The target was a GIY-YIG domain-containing protein.

Target sequence: MYFVYLLGCKDGSIYTGITNDLKQRLNRHKKGKGGNYTRAKGAEKILYTEQHANRSSALKREAEIKRLTRQKKLDLIQSSA

Starting nanobody (VHH), numbered sequentially along the chain: QVQLQESGGGLVQAGGSLRLSCAASGSISDILVMGWYRQAPGKEREQVAGIINRLGTSYADSVKGRFTISRDNDTVYLQMNSLKPEDTAVYYCAARTFYDISTGSRRTYWGQGTQVTVSS

Here is the predicted structure of the unmutated complex.
């Protein structure tokens, strides 16, 4: 089971990532161990998640979401109600 | 718990305007999205507009340029201009929390709904 997620950062930027363990991954982001982007921006909260059966499916979806404009990411967050 | 109270619905002629209000109360500190959804008879509920925390706003394509969402403290407004018969629906205010990773859950709170009817 993999998750594709959107992470809100302190400066208002939105990070896209994948993980098989959301709790562990968020903890790493908050401790500055989630990569250069979120260490520089300051990880805060999960804004959106999707479940995927395997890593390959999650990677394809992550790439699709990374290509979205900020507005389309906000649309995605809103539409998931 | 979050309580939502909508107001401002009614009957209006095509081309007219209405302003919906949604007052939120209760435990509102964890709200990520506040916004409006609508459901016409026989159709699925669809998004209309939302304010996503301090990150921005979102609009359905069908209402862009005609509807404007805004916020004043714990009250969210939807200004609906150039109304069309196809905008006829029950409009629901909704508040959705951040994803809480420790519980693995997210909550959506809904208002009672307010009827908007646009006659030709």
């Amino acid at each position: 089971m993999y998750f594709v997620y959107l992470l809100g950062c302190k400066d208002g930027s939105i990070y896209t990532g994948i993980t098989n363990d959301l709790k562990q991954r968020l903890n790493r982001h908050k401790k500055g161990k989630g990569g250069n982007y979120t260490r520089a921006k300051g990880a805060e909260k999960i804004l959106y998640t999707e479940q995927h059966a395997n890593r390959s499916s999650a990677l394809k979806r992550e790439a699709e979401i990374k290509r979205l404009t900020r507005q389309k990411k906000l649309d995605l967050i809103q539409s998931s109600a | 718990q979050v309580q939502l109270q909508e107001s401002g619905g009614g009957l209006v002629q095509a081309g007219g305007s209405l302003r919906l209000s949604c007052a939120a109360s209760g435990s509102i500190s964890d709200i990520l999205v506040m916004g409006w959804y609508r459901q016409a008879p026989g159709k699925e509920r669809e998004q209309v507009a939302g304010i996503i925390n301090r990150l921005g706003t979102s609009y359905a394509d069908s209402v862009k340029g005609r509807f404007t969402i805004s916020r004043d403290n714990d009250t969210v407004y939807l200004q609906m201009n150039s109304l069309k018969p196809e905008d006829t629906a029950v409009y629901y205010c909704a508040a959705r929390t951040f994803y809480d990773i420790s519980t693995g859950s997210r909550r959506t709170y809904w208002g009672q709904g307010t009827q908007v009817t646009v006659s030709s």

All structures and effects on binding described here were computed, not measured.

The first round made Y99R in the binder's CDR3, where Tyr99 had rested against target Leu22, Ile46 and Thr49. The mutant was predicted to bind better and became the working design. Arg99 left that patch and hydrogen-bonded to the backbone of target Ala81. A long, positively charged side chain may suit this C-terminal end of the target.

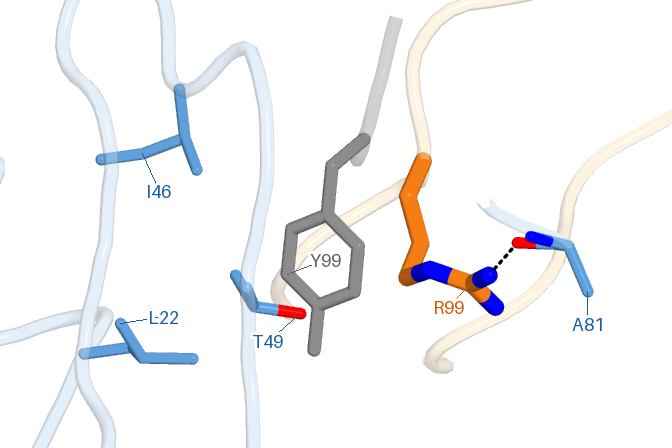
Y99R beside target Leu22, Ile46, Thr49 and Ala81, with the old side chain gray, the new one orange and target residues blue. Here and below, any dashes link polar atoms that lie close in one sampled model; some don't hold up in repeat predictions, and the text doesn't count them.

Round 2 tried L32M in CDR1, at a leucine that touched target Leu47 and Ile77. The calculation disfavored it, and Leu32 stayed. Methionine reached the same residues, so its own contacts did not explain the result, though a salt bridge from binder Asp30 to target Lys45 was lost.

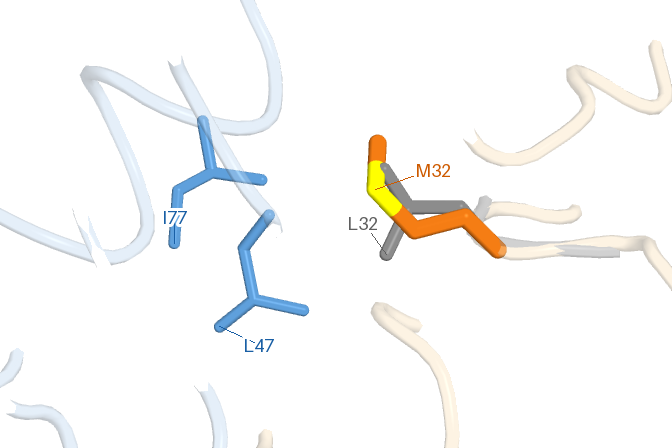
L32M with target Leu47 and Ile77.

In round 3, L55Y replaced a CDR2 leucine that lay against target Gly12 and Leu47 and hydrogen-bonded through its backbone to Arg70. It came out ahead in the prediction and was kept. Tyr55 preserved those contacts, reached target Gly8 and hydrogen-bonded to Glu44. The ring probably covered more of the surface left open by the glycines, while its hydroxyl suited the carboxylate.

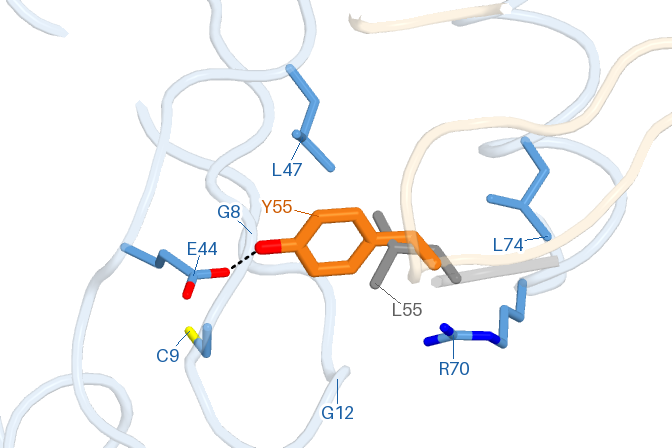
L55Y among target Gly8, Gly12, Glu44, Leu47 and Arg70.

Round 4 introduced S58N in CDR2, where serine hydrogen-bonded to target Asp75 and leaned on Gln78. The mutation was expected to hurt and was dropped. Asn58 still met Gln78 but lost the bond to Asp75, suggesting that the short hydroxyl was better placed than a longer amide.

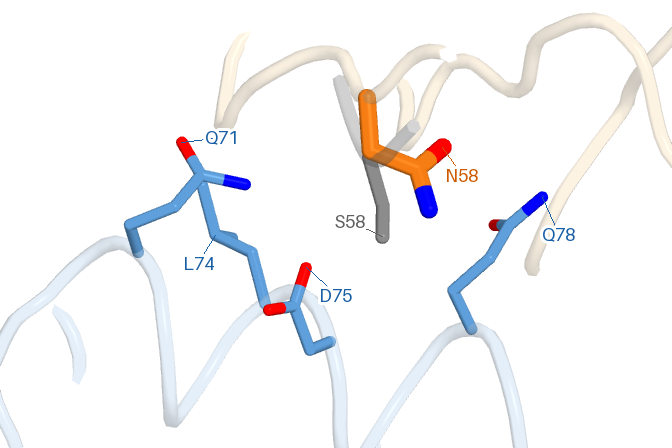
S58N near target Gln71, Leu74, Asp75 and Gln78.

Round 5 combined R54K in CDR2 with F98Y in CDR3. Arg54 had lain along target Lys10, hydrogen-bonded to the Cys9 and Lys10 backbones and formed a salt bridge with Glu44, while Phe98 touched target Lys45. The calculation favored the pair, and both entered the working design. Lys54 kept all but the Cys9 bond, and Tyr98 stayed on Lys45. Binder Tyr55 also gained contact with target Ile14. This round alone could not divide the credit.

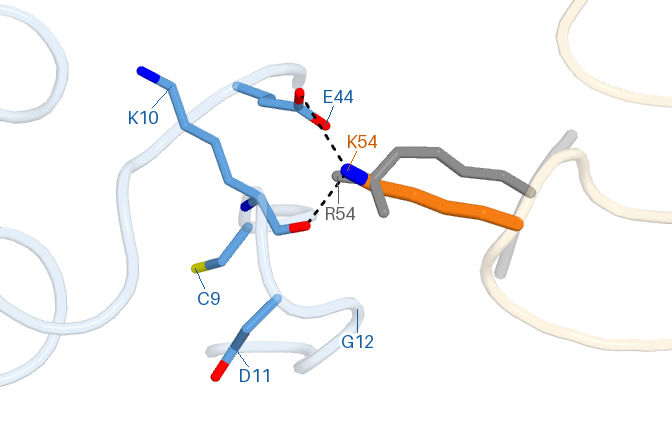
R54K with target Cys9, Lys10 and Glu44.

Round 6 made I52Y and Y55G in CDR2. Ile52 had sat against target Leu74 and Ile77, and Tyr55 had spanned target Gly8, Gly12, Ile14 and Leu47, with bonds to Glu44 and Arg70. Predicted binding was far worse, and neither mutation was kept. Tyr52 retained the isoleucine's contacts and added hydrogen bonds to the backbones of target Leu74 and Gln78, but Gly55 only grazed Arg70 and Leu74. Losing the ring at 55 was a likely cost, although neither change was isolated.

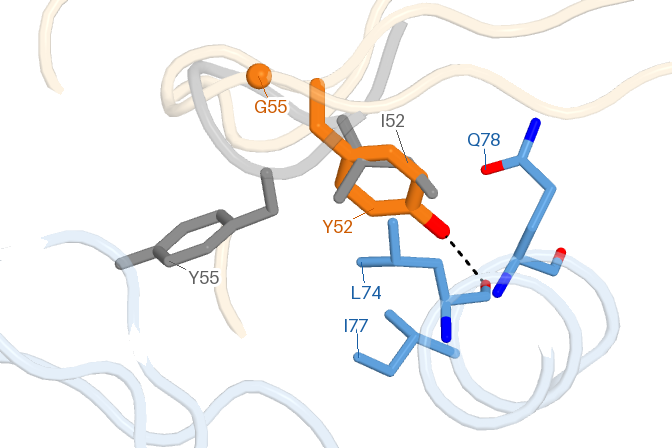
I52Y and Y55G, with the old binder laid onto the new pose and target Leu74, Ile77 and Gln78 drawn.

In round 7, Y98L replaced the CDR3 ring that rested on target Lys45. It fell far behind in the prediction and was set aside. Leu98 merely brushed target Ile46, and binder Arg99 lost its bond to target Ala81. Leucine may have lacked the reach and flat face to lie along the lysine.

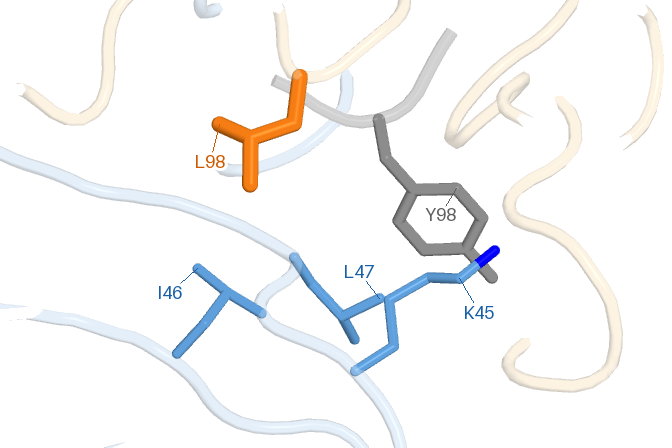
Y98L beside target Lys45, Ile46 and Leu47.

Round 8 tried the reversal R99Y, removing the arginine that bonded to the backbone of target Ala81. It scored below the working design, so Arg99 remained. Tyr99 returned to target Leu22, Ile46 and Thr49, and binder Tyr55 lost its bond to target Glu44. As in the first round, reaching the target's C-terminus appeared to be worth more than covering this patch.

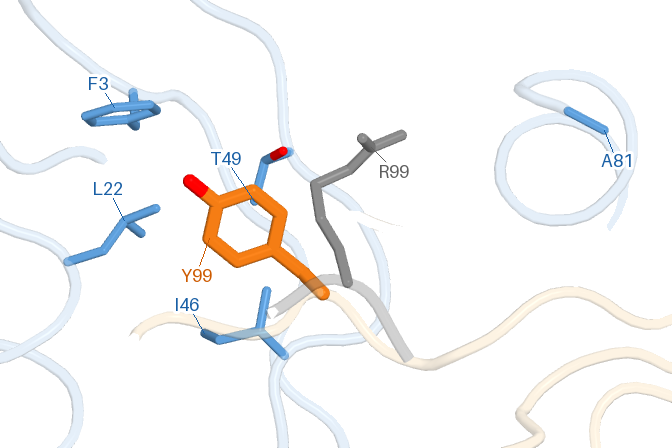
R99Y with target Phe3, Leu22, Ile46, Thr49 and Ala81.

Round 9 made I101V in CDR3, where isoleucine nestled among target Leu22, Lys23, Leu26 and Ile46. Predicted binding was about the same, and the working design kept Ile101. Valine, shorter by one carbon, lost only Leu22 and apparently still covered enough of this largely hydrophobic patch.

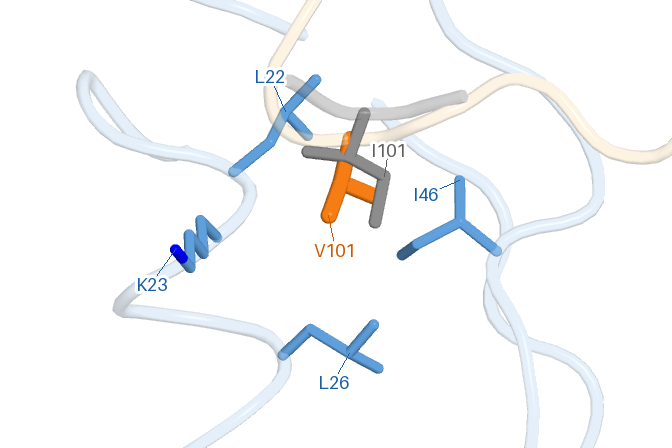
I101V among target Leu22, Lys23, Leu26 and Ile46.

Round 10 paired I101V, on that same patch, with R96F, at a CDR3 arginine that hydrogen-bonded to the backbones of target Gln78 and Ser80. The calculation strongly disfavored the pair, which was dropped. Phe96 lay against target Ala81, and Val101 made only glancing contact with its patch. Binder Tyr98 left target Lys45, and binder Arg99 and Arg106 lost their bonds to Ala81. Much of CDR3 seemed to have loosened.

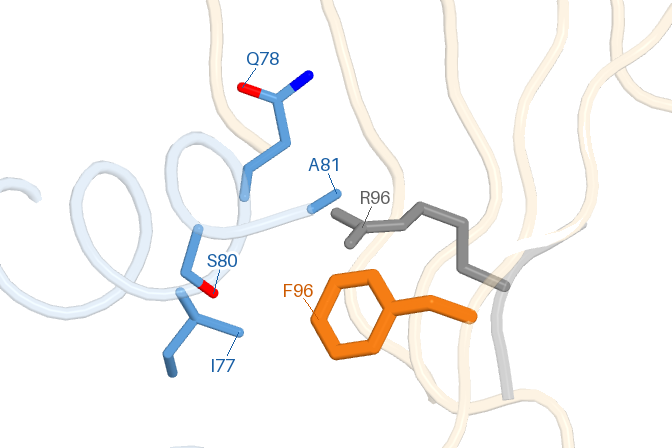
R96F near target Ile77, Gln78, Ser80 and Ala81.

In round 11, I101V came with T108Q, at a CDR3 threonine that had no lasting contact with the target. This pair was predicted to bind far worse and was not adopted. Gln108 hardly reached target Ala81, and Val101 again only skimmed its patch. Binder Arg96, Tyr98 and Arg99 lost their links to target Ser80, Lys45 and Ala81, respectively, which suggested a shift in the loop.

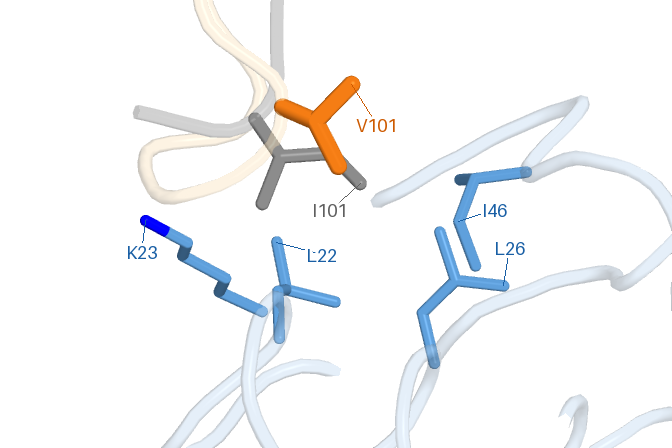
I101V with target Leu22, Lys23, Leu26 and Ile46.

Round 12 tested R96F alone, replacing the arginine bonded to target Gln78 and Ser80. It came out behind in the prediction, and Arg96 stayed. Phe96 again settled on target Ala81, and its ring's inability to donate hydrogen bonds was the likely cost. The loss was smaller than in round 10, so valine at 101 may have been tolerable only while the rest of CDR3 was undisturbed.

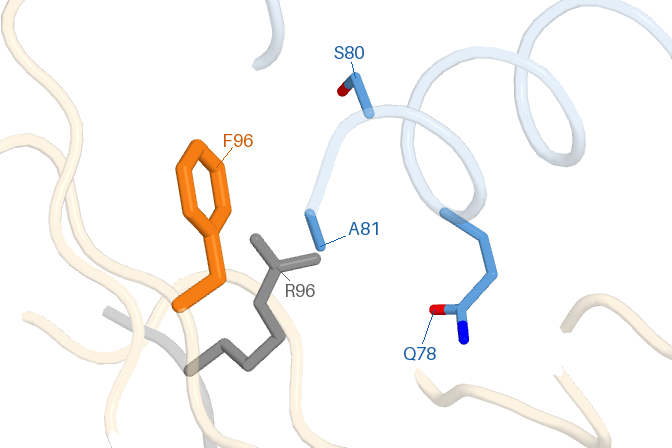
R96F beside target Gln78, Ser80 and Ala81.

Round 13 brought I52E and K54Q into CDR2. Ile52 had touched target Leu74 and Ile77, and Lys54 had engaged target Lys10 and Glu44. The mutant scored far below the working design and was discarded. No reliable binding arrangement emerged, so there were no new contacts to read. Placing a charge against hydrophobic residues and removing a salt bridge could each have contributed.

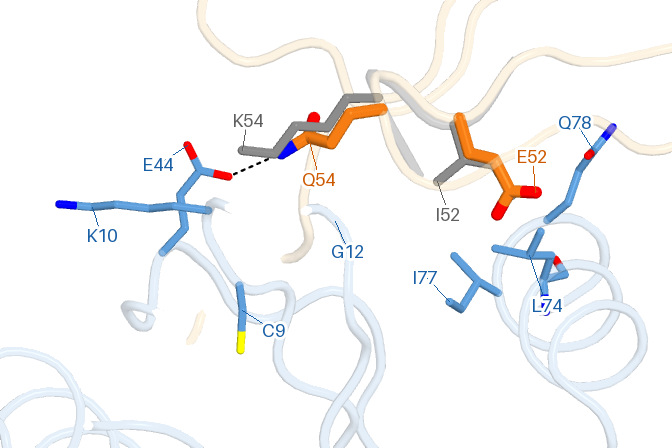
I52E and K54Q with target Lys10, Glu44, Leu74 and Ile77.

Round 14 made T108Q by itself, at the threonine with no steady partner on the target. It was expected to hurt, though less than the pair in round 11, and was not kept. Gln108 just brushed target Ala81, while binder Arg96 lost its bond to target Ser80 and binder Tyr98 left target Lys45. The effect was probably indirect, with the branched threonine helping to shape CDR3.

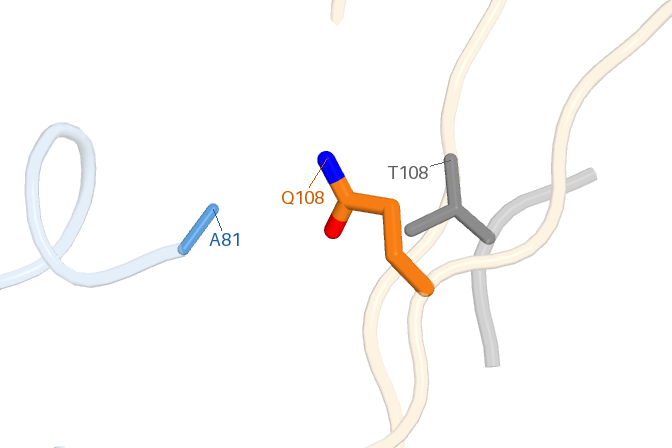
T108Q near target Ala81.

In round 15, I52L exchanged the CDR2 isoleucine on target Leu74 and Ile77 for its isomer. The calculation heavily disfavored it, and Ile52 remained. Leu52 held Ile77 but lost Leu74, and binder Tyr55 slipped off target Ile14. Since the isomers are similarly hydrophobic, side-chain shape was the likely difference.

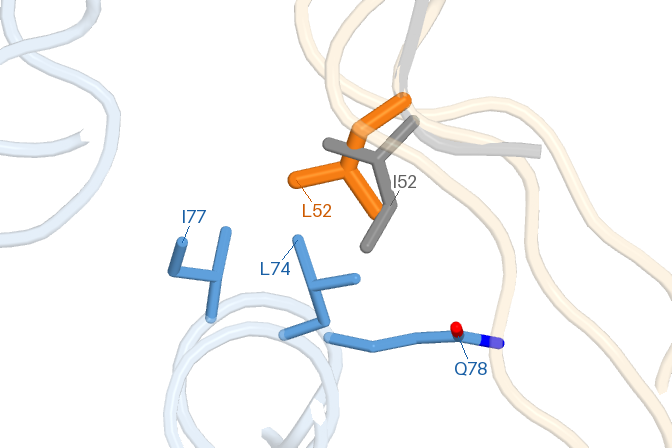
I52L with target Leu74, Ile77 and Gln78.

Round 16 tried Y98F, removing the hydroxyl from the CDR3 tyrosine on target Lys45. It was predicted to bind far worse, so Tyr98 stayed. Phe98 moved onto target Ile46, Leu47 and Tyr48, and contacts changed elsewhere, including the loss of the bond from binder Ser58 to target Asp75. With Lys54 present, the hydroxyl apparently helped set the binder's position, although no hydrogen bond from it to the target explained this.

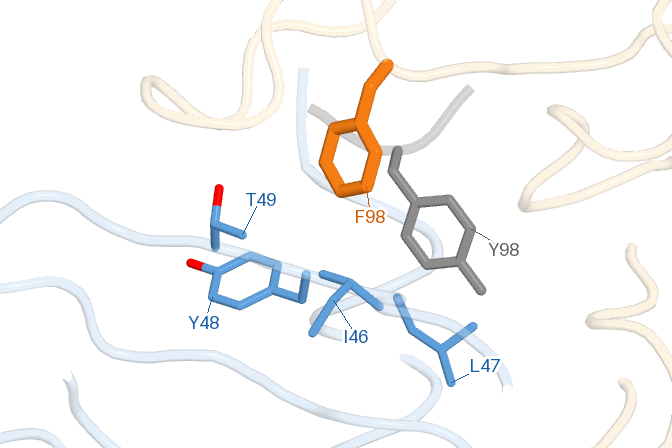
Y98F, with the old binder laid onto the new pose, beside target Ile46, Leu47, Tyr48 and Thr49.

The best design overall was the working design from round 5. It carried R54K, L55Y, F98Y and Y99R and was predicted to bind far better than the starting nanobody.

Final sequence: QVQLQESGGGLVQAGGSLRLSCAASGSISDILVMGWYRQAPGKEREQVAGIINKYGTSYADSVKGRFTISRDNDTVYLQMNSLKPEDTAVYYCAARTYRDISTGSRRTYWGQGTQVTVSS

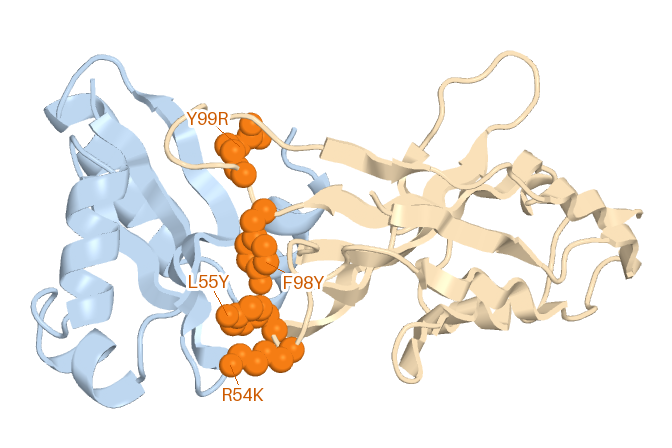
The whole final complex, with the target pale blue, the binder pale orange and the side chains that differ from the start as orange spheres.

Against this target, the predictions favored an interface carried mainly by CDR2 and CDR3. In CDR2, they preferred isoleucine at 52 against target Leu74 and Ile77, tyrosine at 55 across target Gly8, Gly12, Ile14 and Leu47, and a small hydroxyl at 58 for target Asp75. Every working design also had a positive charge at 54 facing target Glu44. In CDR3, they favored arginines at 96 and 99 for the target's C-terminal backbone, tyrosine at 98 on target Lys45, and a branched hydrophobic residue at 101 for the patch around target Leu26 and Ile46, with isoleucine safer than valine alongside other CDR3 changes.

The predictions argued against aromatic rings at binder positions 96 and 99, and against paired CDR2 changes that removed the ring at 55 or put an acid at 52. They also disfavored mild-looking swaps in the binder: methionine at 32, leucine at 52, asparagine at 58, phenylalanine or leucine at 98, and glutamine at 108.